A tyrosine on a short loop between two strands was the most distinctive feature of this site, with binder side chains gathered around it. It belongs to the target, a Rotaria protein containing the guanine nucleotide exchange domain of the translation elongation factor EF1B beta/delta subunit.

Target sequence: MADNTSSVQSPAASSPGSAAVDKSIIVFDIKPWDLETDMQELEKNIRSIETDGLIWGASQLVPVAYGVQKLQISCVIEDDKVGVDFLEEHIMEFENDVQSVDIVSFQKI

Starting minibinder, 94 residues: SDELARRMERLLDEYERRYPGHADYFRILRLAKRALEPGPEKADFIEWQLNFLRRAHRKARAAREAGEDPEAAFAAQMGRHSPEQVRRMEEALQ

The predicted pose of the binder on its target:
Amino acid sequence: MADNTSSVQSPAASSPGSAAVDKSIIVFDIKPWDLETDMQELEKNIRSIETDGLIWGASQLVPVAYGVQKLQISCVIEDDKVGVDFLEEHIMEFENDVQSVDIVSFQKI
Amino acid sequence: SDELARRMERLLDEYERRYPGHADYFRILRLAKRALEPGPEKADFIEWQLNFLRRAHRKARAAREAGEDPEAAFAAQMGRHSPEQVRRMEEALQ
Repeated sequence: MADNTSSVQSPAASSPGSAAVDKSIIVFDIKPWDLETDMQELEKNIRSIETDGLIWGASQLVPVAYGVQKLQISCVIEDDKVGVDFLEEHIMEFENDVQSVDIVSFQKI
Repeated sequence: SDELARRMERLLDEYERRYPGHADYFRILRLAKRALEPGPEKADFIEWQLNFLRRAHRKARAAREAGEDPEAAFAAQMGRHSPEQVRRMEEALQ
């Protein structure tokens, strides 16, 4: 018994909306200046960066060395709406806490 | 790879000449780098230290252009290394 409903859903599942909206997942490494930085407050500040087409994802603290940790945090962006430079610039605006921002991975999804 | 380590060594050599008074700390940094196993933690440490050194140099250069003391500006930036962090590096080298 072939389902004609599934053939209608197939065109919707392969719709240009998915192909017309390019998205990427980016993982950032955010290094503080020292081990005195409140990494939980830093993450809260990073997550307060909001713009249309940006969704923050999972994060973790990763050792750098000798007690210093970096914040490794992911996000999904709509490529046409959110520039990586915008994110890097806004993260670097926390200049008393953030030493550097590096892109660990940048993959289209 | 060895490229990051060589870059750090070159900057430390240059900055020891430009900014006297940090030789003991730079020795600790070299030994702390050497004590780390090859891999991502060592790379992160080296990049983290390079960023510290570069910012200290930028602060010194800006001070010179403003007619201020570039060595004092360099020292102020280097003083942001917390005493607890320095202690941990020293303990790891014993």

That tyrosine, Tyr66, touched the binder's Ala32, Leu36, Phe45, Arg88, Met89 and Ala92. Another target loop presented Trp33 and Leu35, while the strands contributed Lys31, Val68, Lys70 and Gln99. The binder met this surface mostly with helices 3 and 5. All structures and outcomes here came from computational prediction, and none was measured in an assay. Each round made one swap in the best design so far.

## Round 1: Asp44Trp

Following Asp44Trp, the complex was predicted to be far less stable. The aspartate, on binder helix 3, had formed salt bridges with the target's Lys31 and Lys70 and rested against its Val64. With tryptophan, the binder could not be placed reliably. Losing the charge that paired with the lysines probably hurt, as may the bulk of the indole.

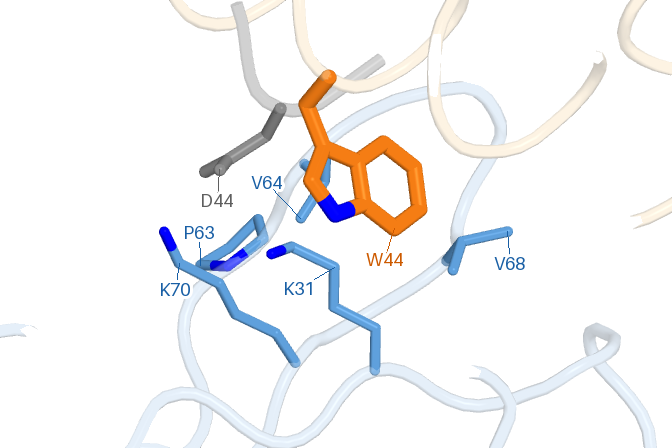
Asp44Trp, with the old side chain in gray, the new one in orange, and target residues including Lys31, Val64 and Lys70 in blue. Here and below, any dashes link polar atoms that lie close in one sampled model; only those that persist from model to model count as bonds in the text.

## Round 2: Arg88Phe

Relative to the best design so far, still the starting one, Arg88Phe greatly weakened the computed association. Arg88, on helix 5, had lain along the target's Leu35, Tyr66 and Gly67. The variant gave no trustworthy complex to inspect, but a rigid ring may be unable to follow that surface as a long, flexible arginine can.

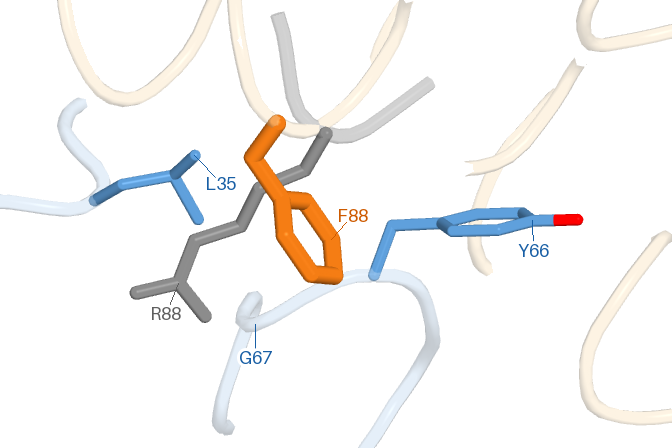
Arg88Phe beside the target's Leu35, Tyr66 and Gly67.

## Round 3: Arg80His

In the presence of Arg80His, modelled binding appeared sharply diminished. From helix 4, the arginine had leaned on the target's Trp33 and hydrogen-bonded to the backbone of its Asn96. Histidine left the binder's position uncertain. Being shorter and mostly neutral, it plausibly could neither reach that backbone nor offer the indole a positive charge.

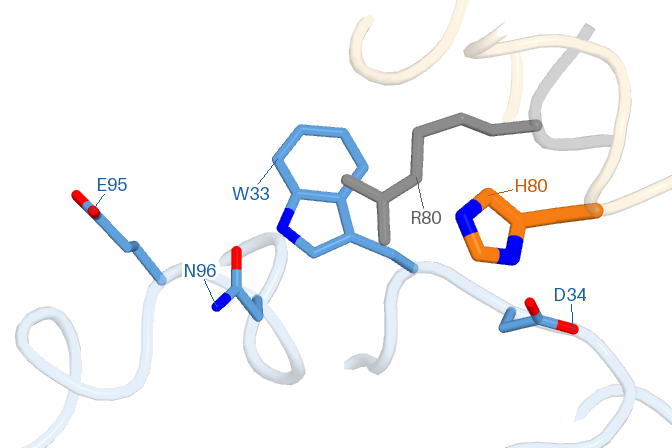
Arg80His with the target's Trp33, Asp34, Glu95 and Asn96.

## Round 4: Arg80Ser

The binder was changed by Arg80Ser, and what followed was a large predicted loss of binding. Again no dependable arrangement emerged. Since a small polar residue fared as poorly as a ring, the likelier problem in both was the missing reach or charge of arginine, more than crowding.

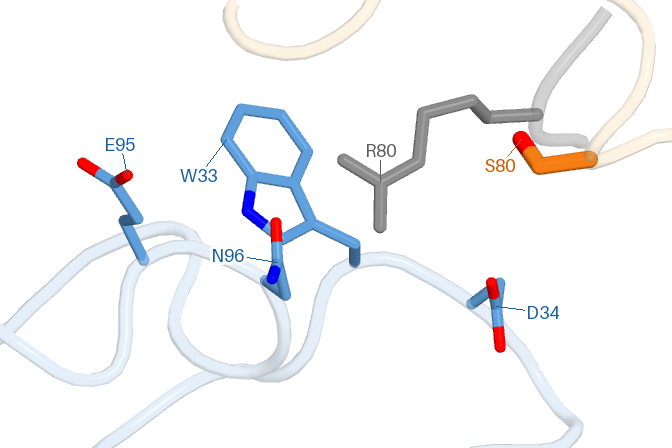
Arg80Ser near the target's Trp33, Asp34, Glu95 and Asn96.

## Round 5: Gln85Val

After Gln85Val, the binder was expected to bind more tightly, and the swap was carried forward. This helix 5 position touched the target's Leu35 and Val68 both before and after. With the partners unchanged, the gain probably came from better-matched chemistry: a compact hydrocarbon suits aliphatic neighbours, whereas an amide pays to shed its water there.

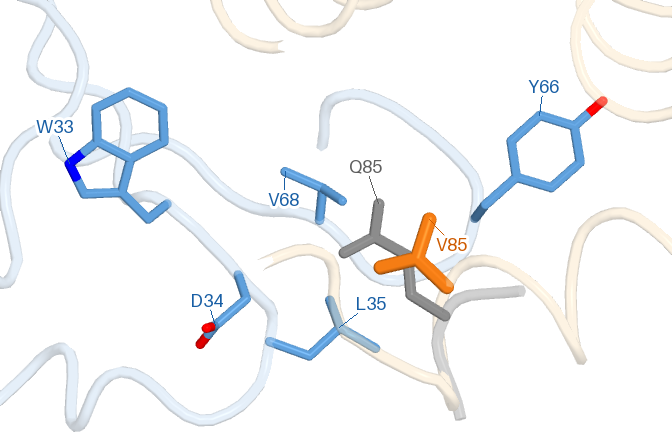
Gln85Val among target residues including Trp33, Leu35 and Val68.

## Round 6: Phe52Ile

Following Phe52Ile, the modelled complex was less stable than that of the Val85 design. The phenylalanine on helix 3 had rested against the target's Trp33; isoleucine met the target's Gln99 instead, and binder Trp48 also lost touch with Trp33. Binder Arg80 gained a hydrogen bond to the target backbone at Glu95, apparently too little to repay the lost packing.

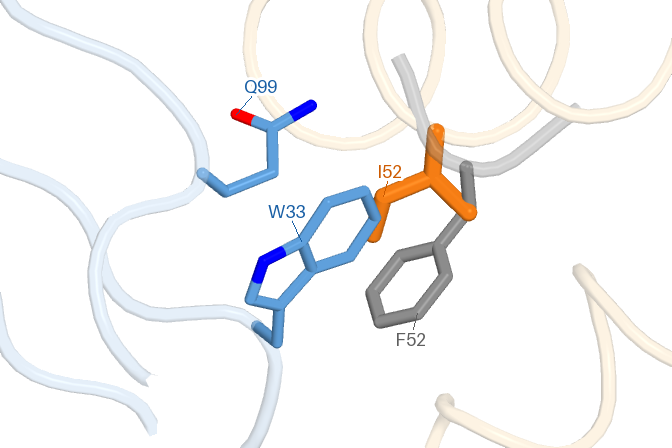
Phe52Ile with the target's Trp33 and Gln99.

## Round 7: Met89Leu

Relative to the best design so far, Met89Leu left the predicted association about the same, and methionine stayed. Either side chain reached from helix 5 to the target's Tyr66, suggesting some latitude in hydrophobic shape. Elsewhere, binder Trp48 and Arg88 parted from target Trp33 and Gly67 respectively, and binder Asn51 lost a hydrogen bond to target Gln99, all without evident net cost.

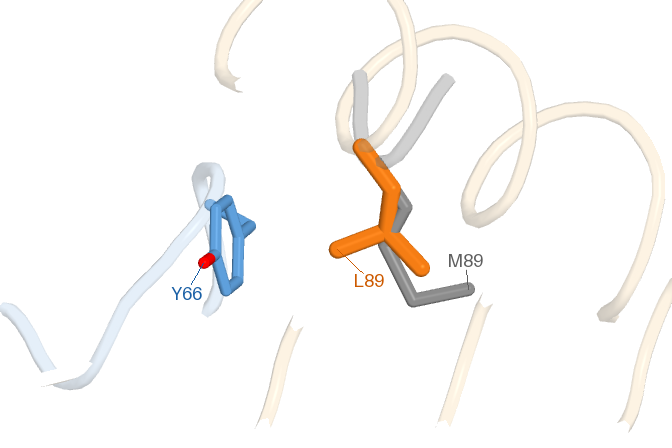
Met89Leu next to the target's Tyr66.

## Round 8: Leu36Val

With Leu36Val present, computed binding appeared diminished. Leucine had extended from a binder loop to cover the target's Ala65 and Tyr66, while valine retained only Tyr66. The side chain was still hydrophobic, so the loss most likely reflected its shorter reach.

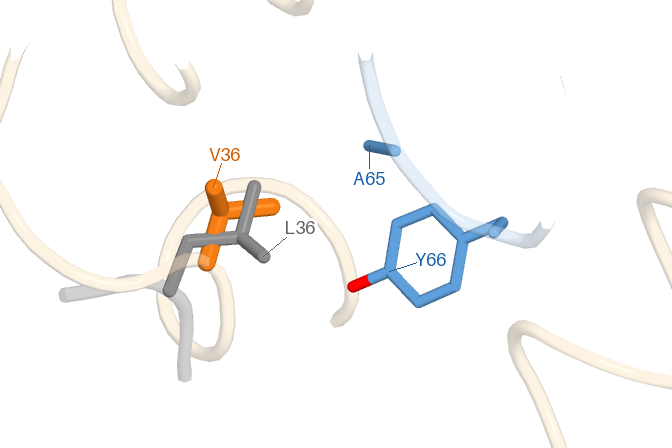
Leu36Val alongside the target's Ala65 and Tyr66.

## Round 9: Trp48Phe

The swap Trp48Phe had essentially no net effect on predicted binding and was not kept. The helix 3 tryptophan had contacted the target's Lys31, Trp33, Val68 and Gln99 and hydrogen-bonded to the backbone of its Pro32. Phenylalanine preserved only the packing against Trp33 and Val68 and the bond from its own main chain to Gln99. An aromatic ring on that hydrophobic patch may have been the part that mattered.

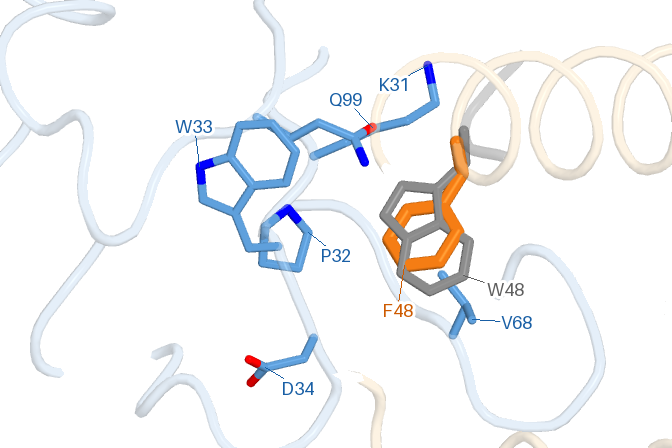
Trp48Phe amid target residues including Lys31, Pro32, Trp33, Val68 and Gln99.

## Round 10: Phe52Thr

After Phe52Thr, the binder was expected to bind much more loosely. Threonine gave up the target's Trp33 and hydrogen-bonded to its Gln99. Like isoleucine, it branches at the beta carbon, and its smaller size and polarity may explain the steeper fall. A hydrogen bond seemed a poor exchange for covering the indole.

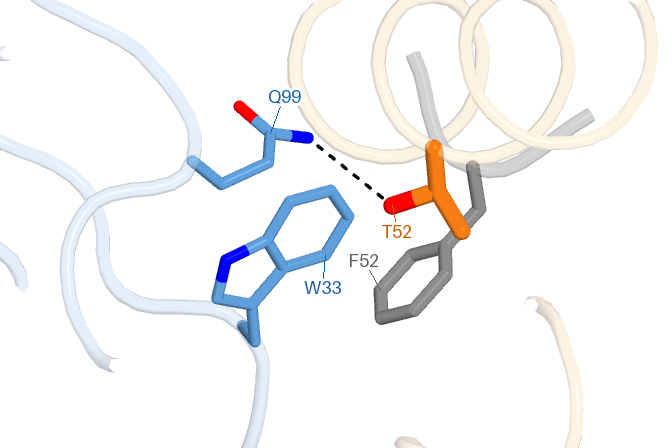
Phe52Thr with the target's Trp33 and Gln99.

## Round 11: His81Ala

Following His81Ala, the complex was computed to be more stable, so Ala81 joined Val85 in the best design so far. Neither residue at this helix 4 position made a lasting contact with the target, so the contacts do not explain the gain. Alanine favors helices and might have steadied this stretch of the binder, though that is conjecture.

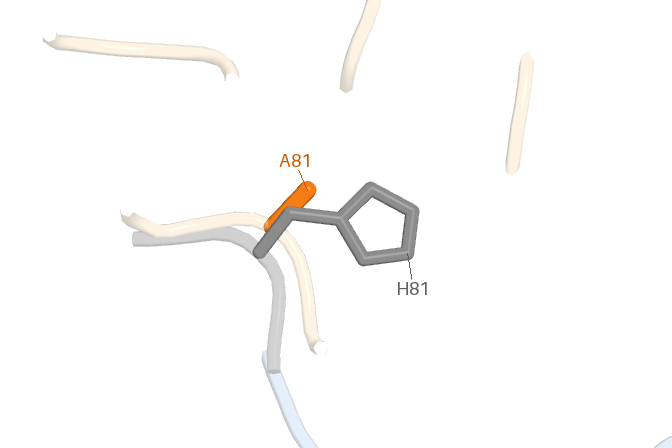
His81Ala on the binder, with no target residue near enough to draw.

## Round 12: Phe52Leu

Compared with the best design so far, Phe52Leu strengthened the predicted association, and it was retained along with Ala81 and Val85. Leucine held on to the target's Trp33, which isoleucine and threonine had both lost. Binder Val85 also regained a contact with target Val68 that had lapsed. Branching one carbon farther out, leucine probably sat comfortably in the helix while still reaching the indole, so an aromatic ring was apparently unnecessary here.

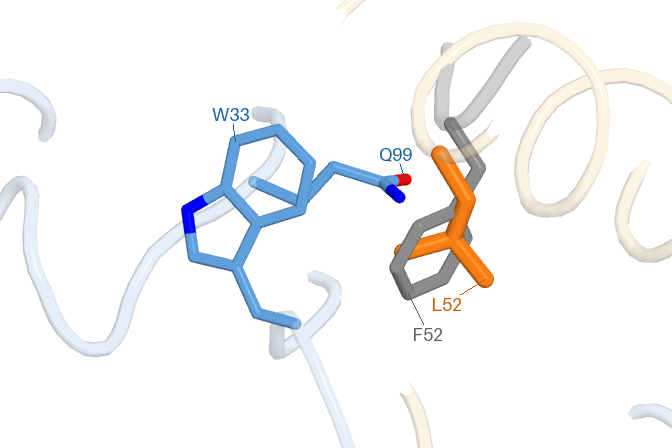
Phe52Leu with the target's Trp33 and Gln99.

## Round 13: Glu84Arg

In the presence of Glu84Arg, modelled binding appeared greatly diminished. Locally the change looked attractive: this helix 5 position kept its contact with the target's Leu35 and added a salt bridge to its Glu36, while binder Arg88 picked up Leu35 too. On helix 3, however, Trp48 left target Trp33 and Asn51 lost its hydrogen bond to target Gln99. The new pairing at the edge may have drawn the binder away from a better fit at the centre.

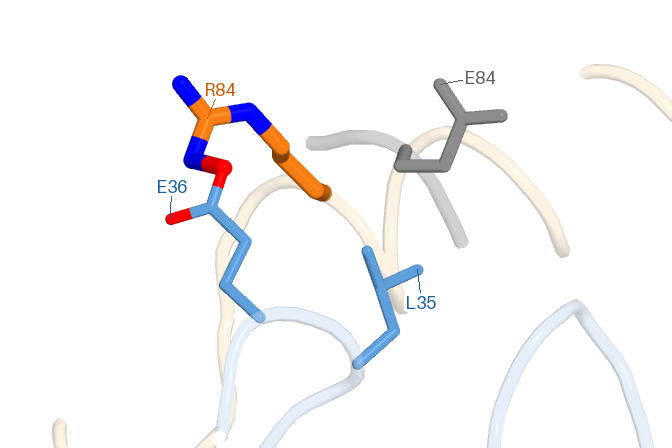
Glu84Arg beside the target's Leu35 and Glu36.

## Round 14: Glu41Arg

The binder was changed by Glu41Arg, with no appreciable effect on computed binding, and glutamate remained. Both side chains only grazed the target's Pro63 and Val64 from helix 3, which probably explains why a charge reversal mattered so little. Binder Val85 slipped off target Val68 without a clear penalty.

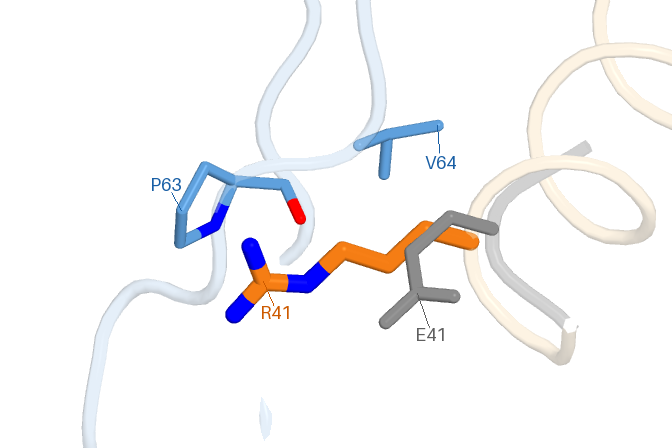
Glu41Arg near the target's Pro63 and Val64.

## Round 15: Gln49Leu

After Gln49Leu, the binder was predicted to bind far more loosely. Neither side chain at this helix 3 position consistently touched the target, yet the neighbouring Trp48 lost target Trp33, and binder Val85 lost target Val68. Each of those contacts had vanished harmlessly in another round, so they hardly account for so large a drop. An indirect effect on the binder's own packing is possible.

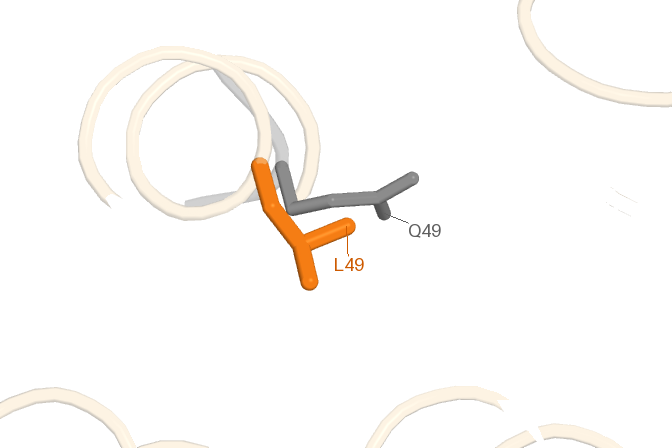
Gln49Leu on the binder, with no target residue within drawing range.

## Round 16: Ala32Val

Following Ala32Val, the modelled complex was much less stable. Ala32, on helix 2, had sat against the target's Tyr66 and hydrogen-bonded to it through the binder backbone. No reliable placement was found with valine. Its extra methyl groups probably left no room for the close approach that this bond required.

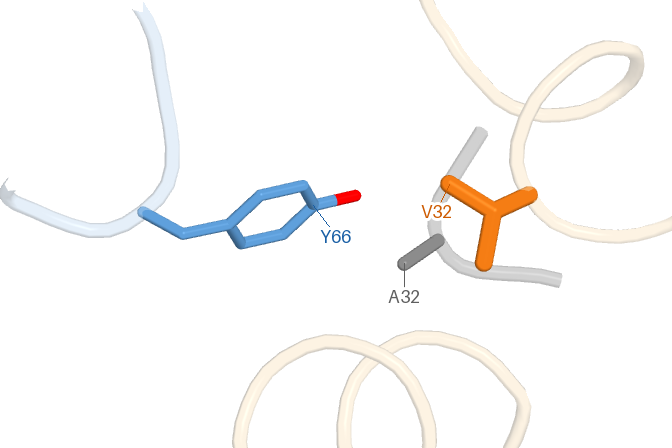
Ala32Val next to the target's Tyr66.

## Round 17: Glu47Asp

Relative to the best design so far, Glu47Asp did not noticeably alter the predicted association and was not adopted. By now Glu47, on helix 3, had lost its original salt bridge to the target's Lys31 but still lay near the like charge of target Asp102. Aspartate restored the bridge and kept the awkward neighbour. The cost of desolvating the charges may have cancelled the benefit.

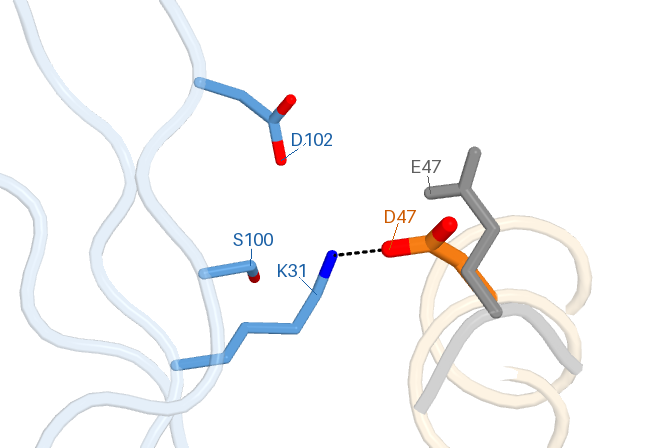
Glu47Asp with the target's Lys31, Ser100 and Asp102.

## Round 18: Glu47Val

With Glu47Val in place, computed binding appeared severely diminished. Valine removed the charge repulsion but scarcely reached the target's Lys31 or Asp102. Binder Asn51 moved from target Gln99 to Ser100 and Asp102, and binder Trp48 lost target Trp33. Since either acid had been acceptable, a carboxylate near Lys31 may help position helix 3 even without a steady salt bridge; valine's poor fit in helices could also have contributed.

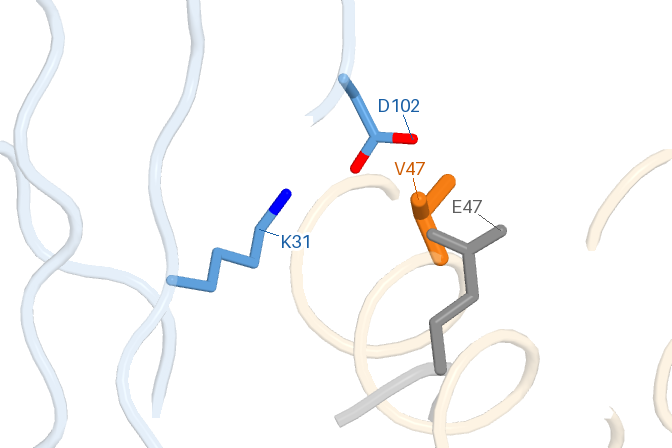
Glu47Val with the target's Lys31 and Asp102.

## Round 19: Ser82Leu

The binder was changed by Ser82Leu, and predicted binding was impaired. The serine, in the loop before helix 5, had just brushed the target's Asp34 and Leu35. Leucine found no lasting partner, and binder Val85 came away from target Val68. A small polar residue may better suit this turn into the helix.

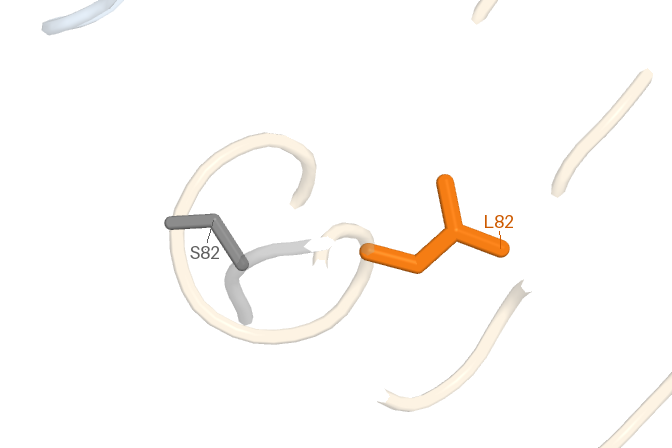
Ser82Leu with the old binder superimposed on the new pose and no target residue close enough to show.

## The best design and what the target wants

The best design overall came from round 12 and carried His81Ala, Gln85Val and Phe52Leu. Its predicted binding was far better than that of the starting design, and its interface was modelled with confidence.

Final sequence: SDELARRMERLLDEYERRYPGHADYFRILRLAKRALEPGPEKADFIEWQLNLLRRAHRKARAAREAGEDPEAAFAAQMGRASPEVVRRMEEALQ

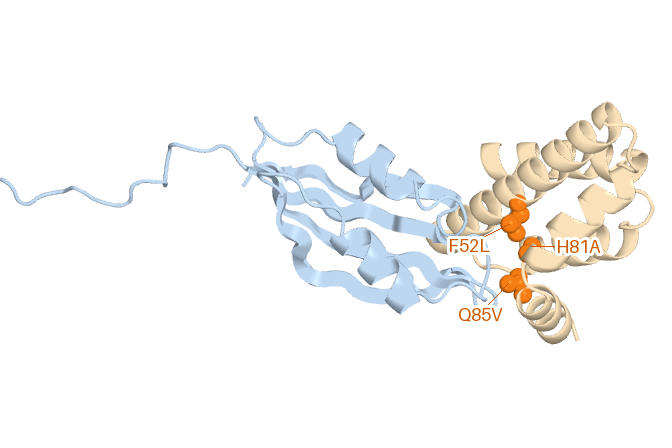
The whole final complex, with the target in pale blue, the binder in pale orange and the side chains that differ from the start as orange spheres.

The predictions favored a close fit around the target's Tyr66, built from a small alanine at binder position 32, leucine's reach at 36, arginine at 88 and methionine or leucine at 89. Binder Phe45 also lay there but was never varied. Across the target's Trp33, Leu35 and Val68, they favored hydrophobic side chains: an aromatic ring at binder position 48, leucine at 52 and valine at 85. Facing the target's lysines, they favored aspartate at 44 and either acid at 47.

Away from the main contacts, the preferred binder residues were alanine at 81, glutamine at 49 and serine at 82. Arginine at 80 mattered in the starting design, although it was no longer a steady contact in the final one.

The changes to avoid, on these predictions, were added bulk at binder position 32, rings at 44 or 88, shortening at 36 or 80, beta-branched residues at 47 or 52, and arginine at 84. A new salt bridge or hydrogen bond never sufficed to improve a design. The predicted gains at the interface came from better-suited hydrophobic side chains on surfaces the binder already touched.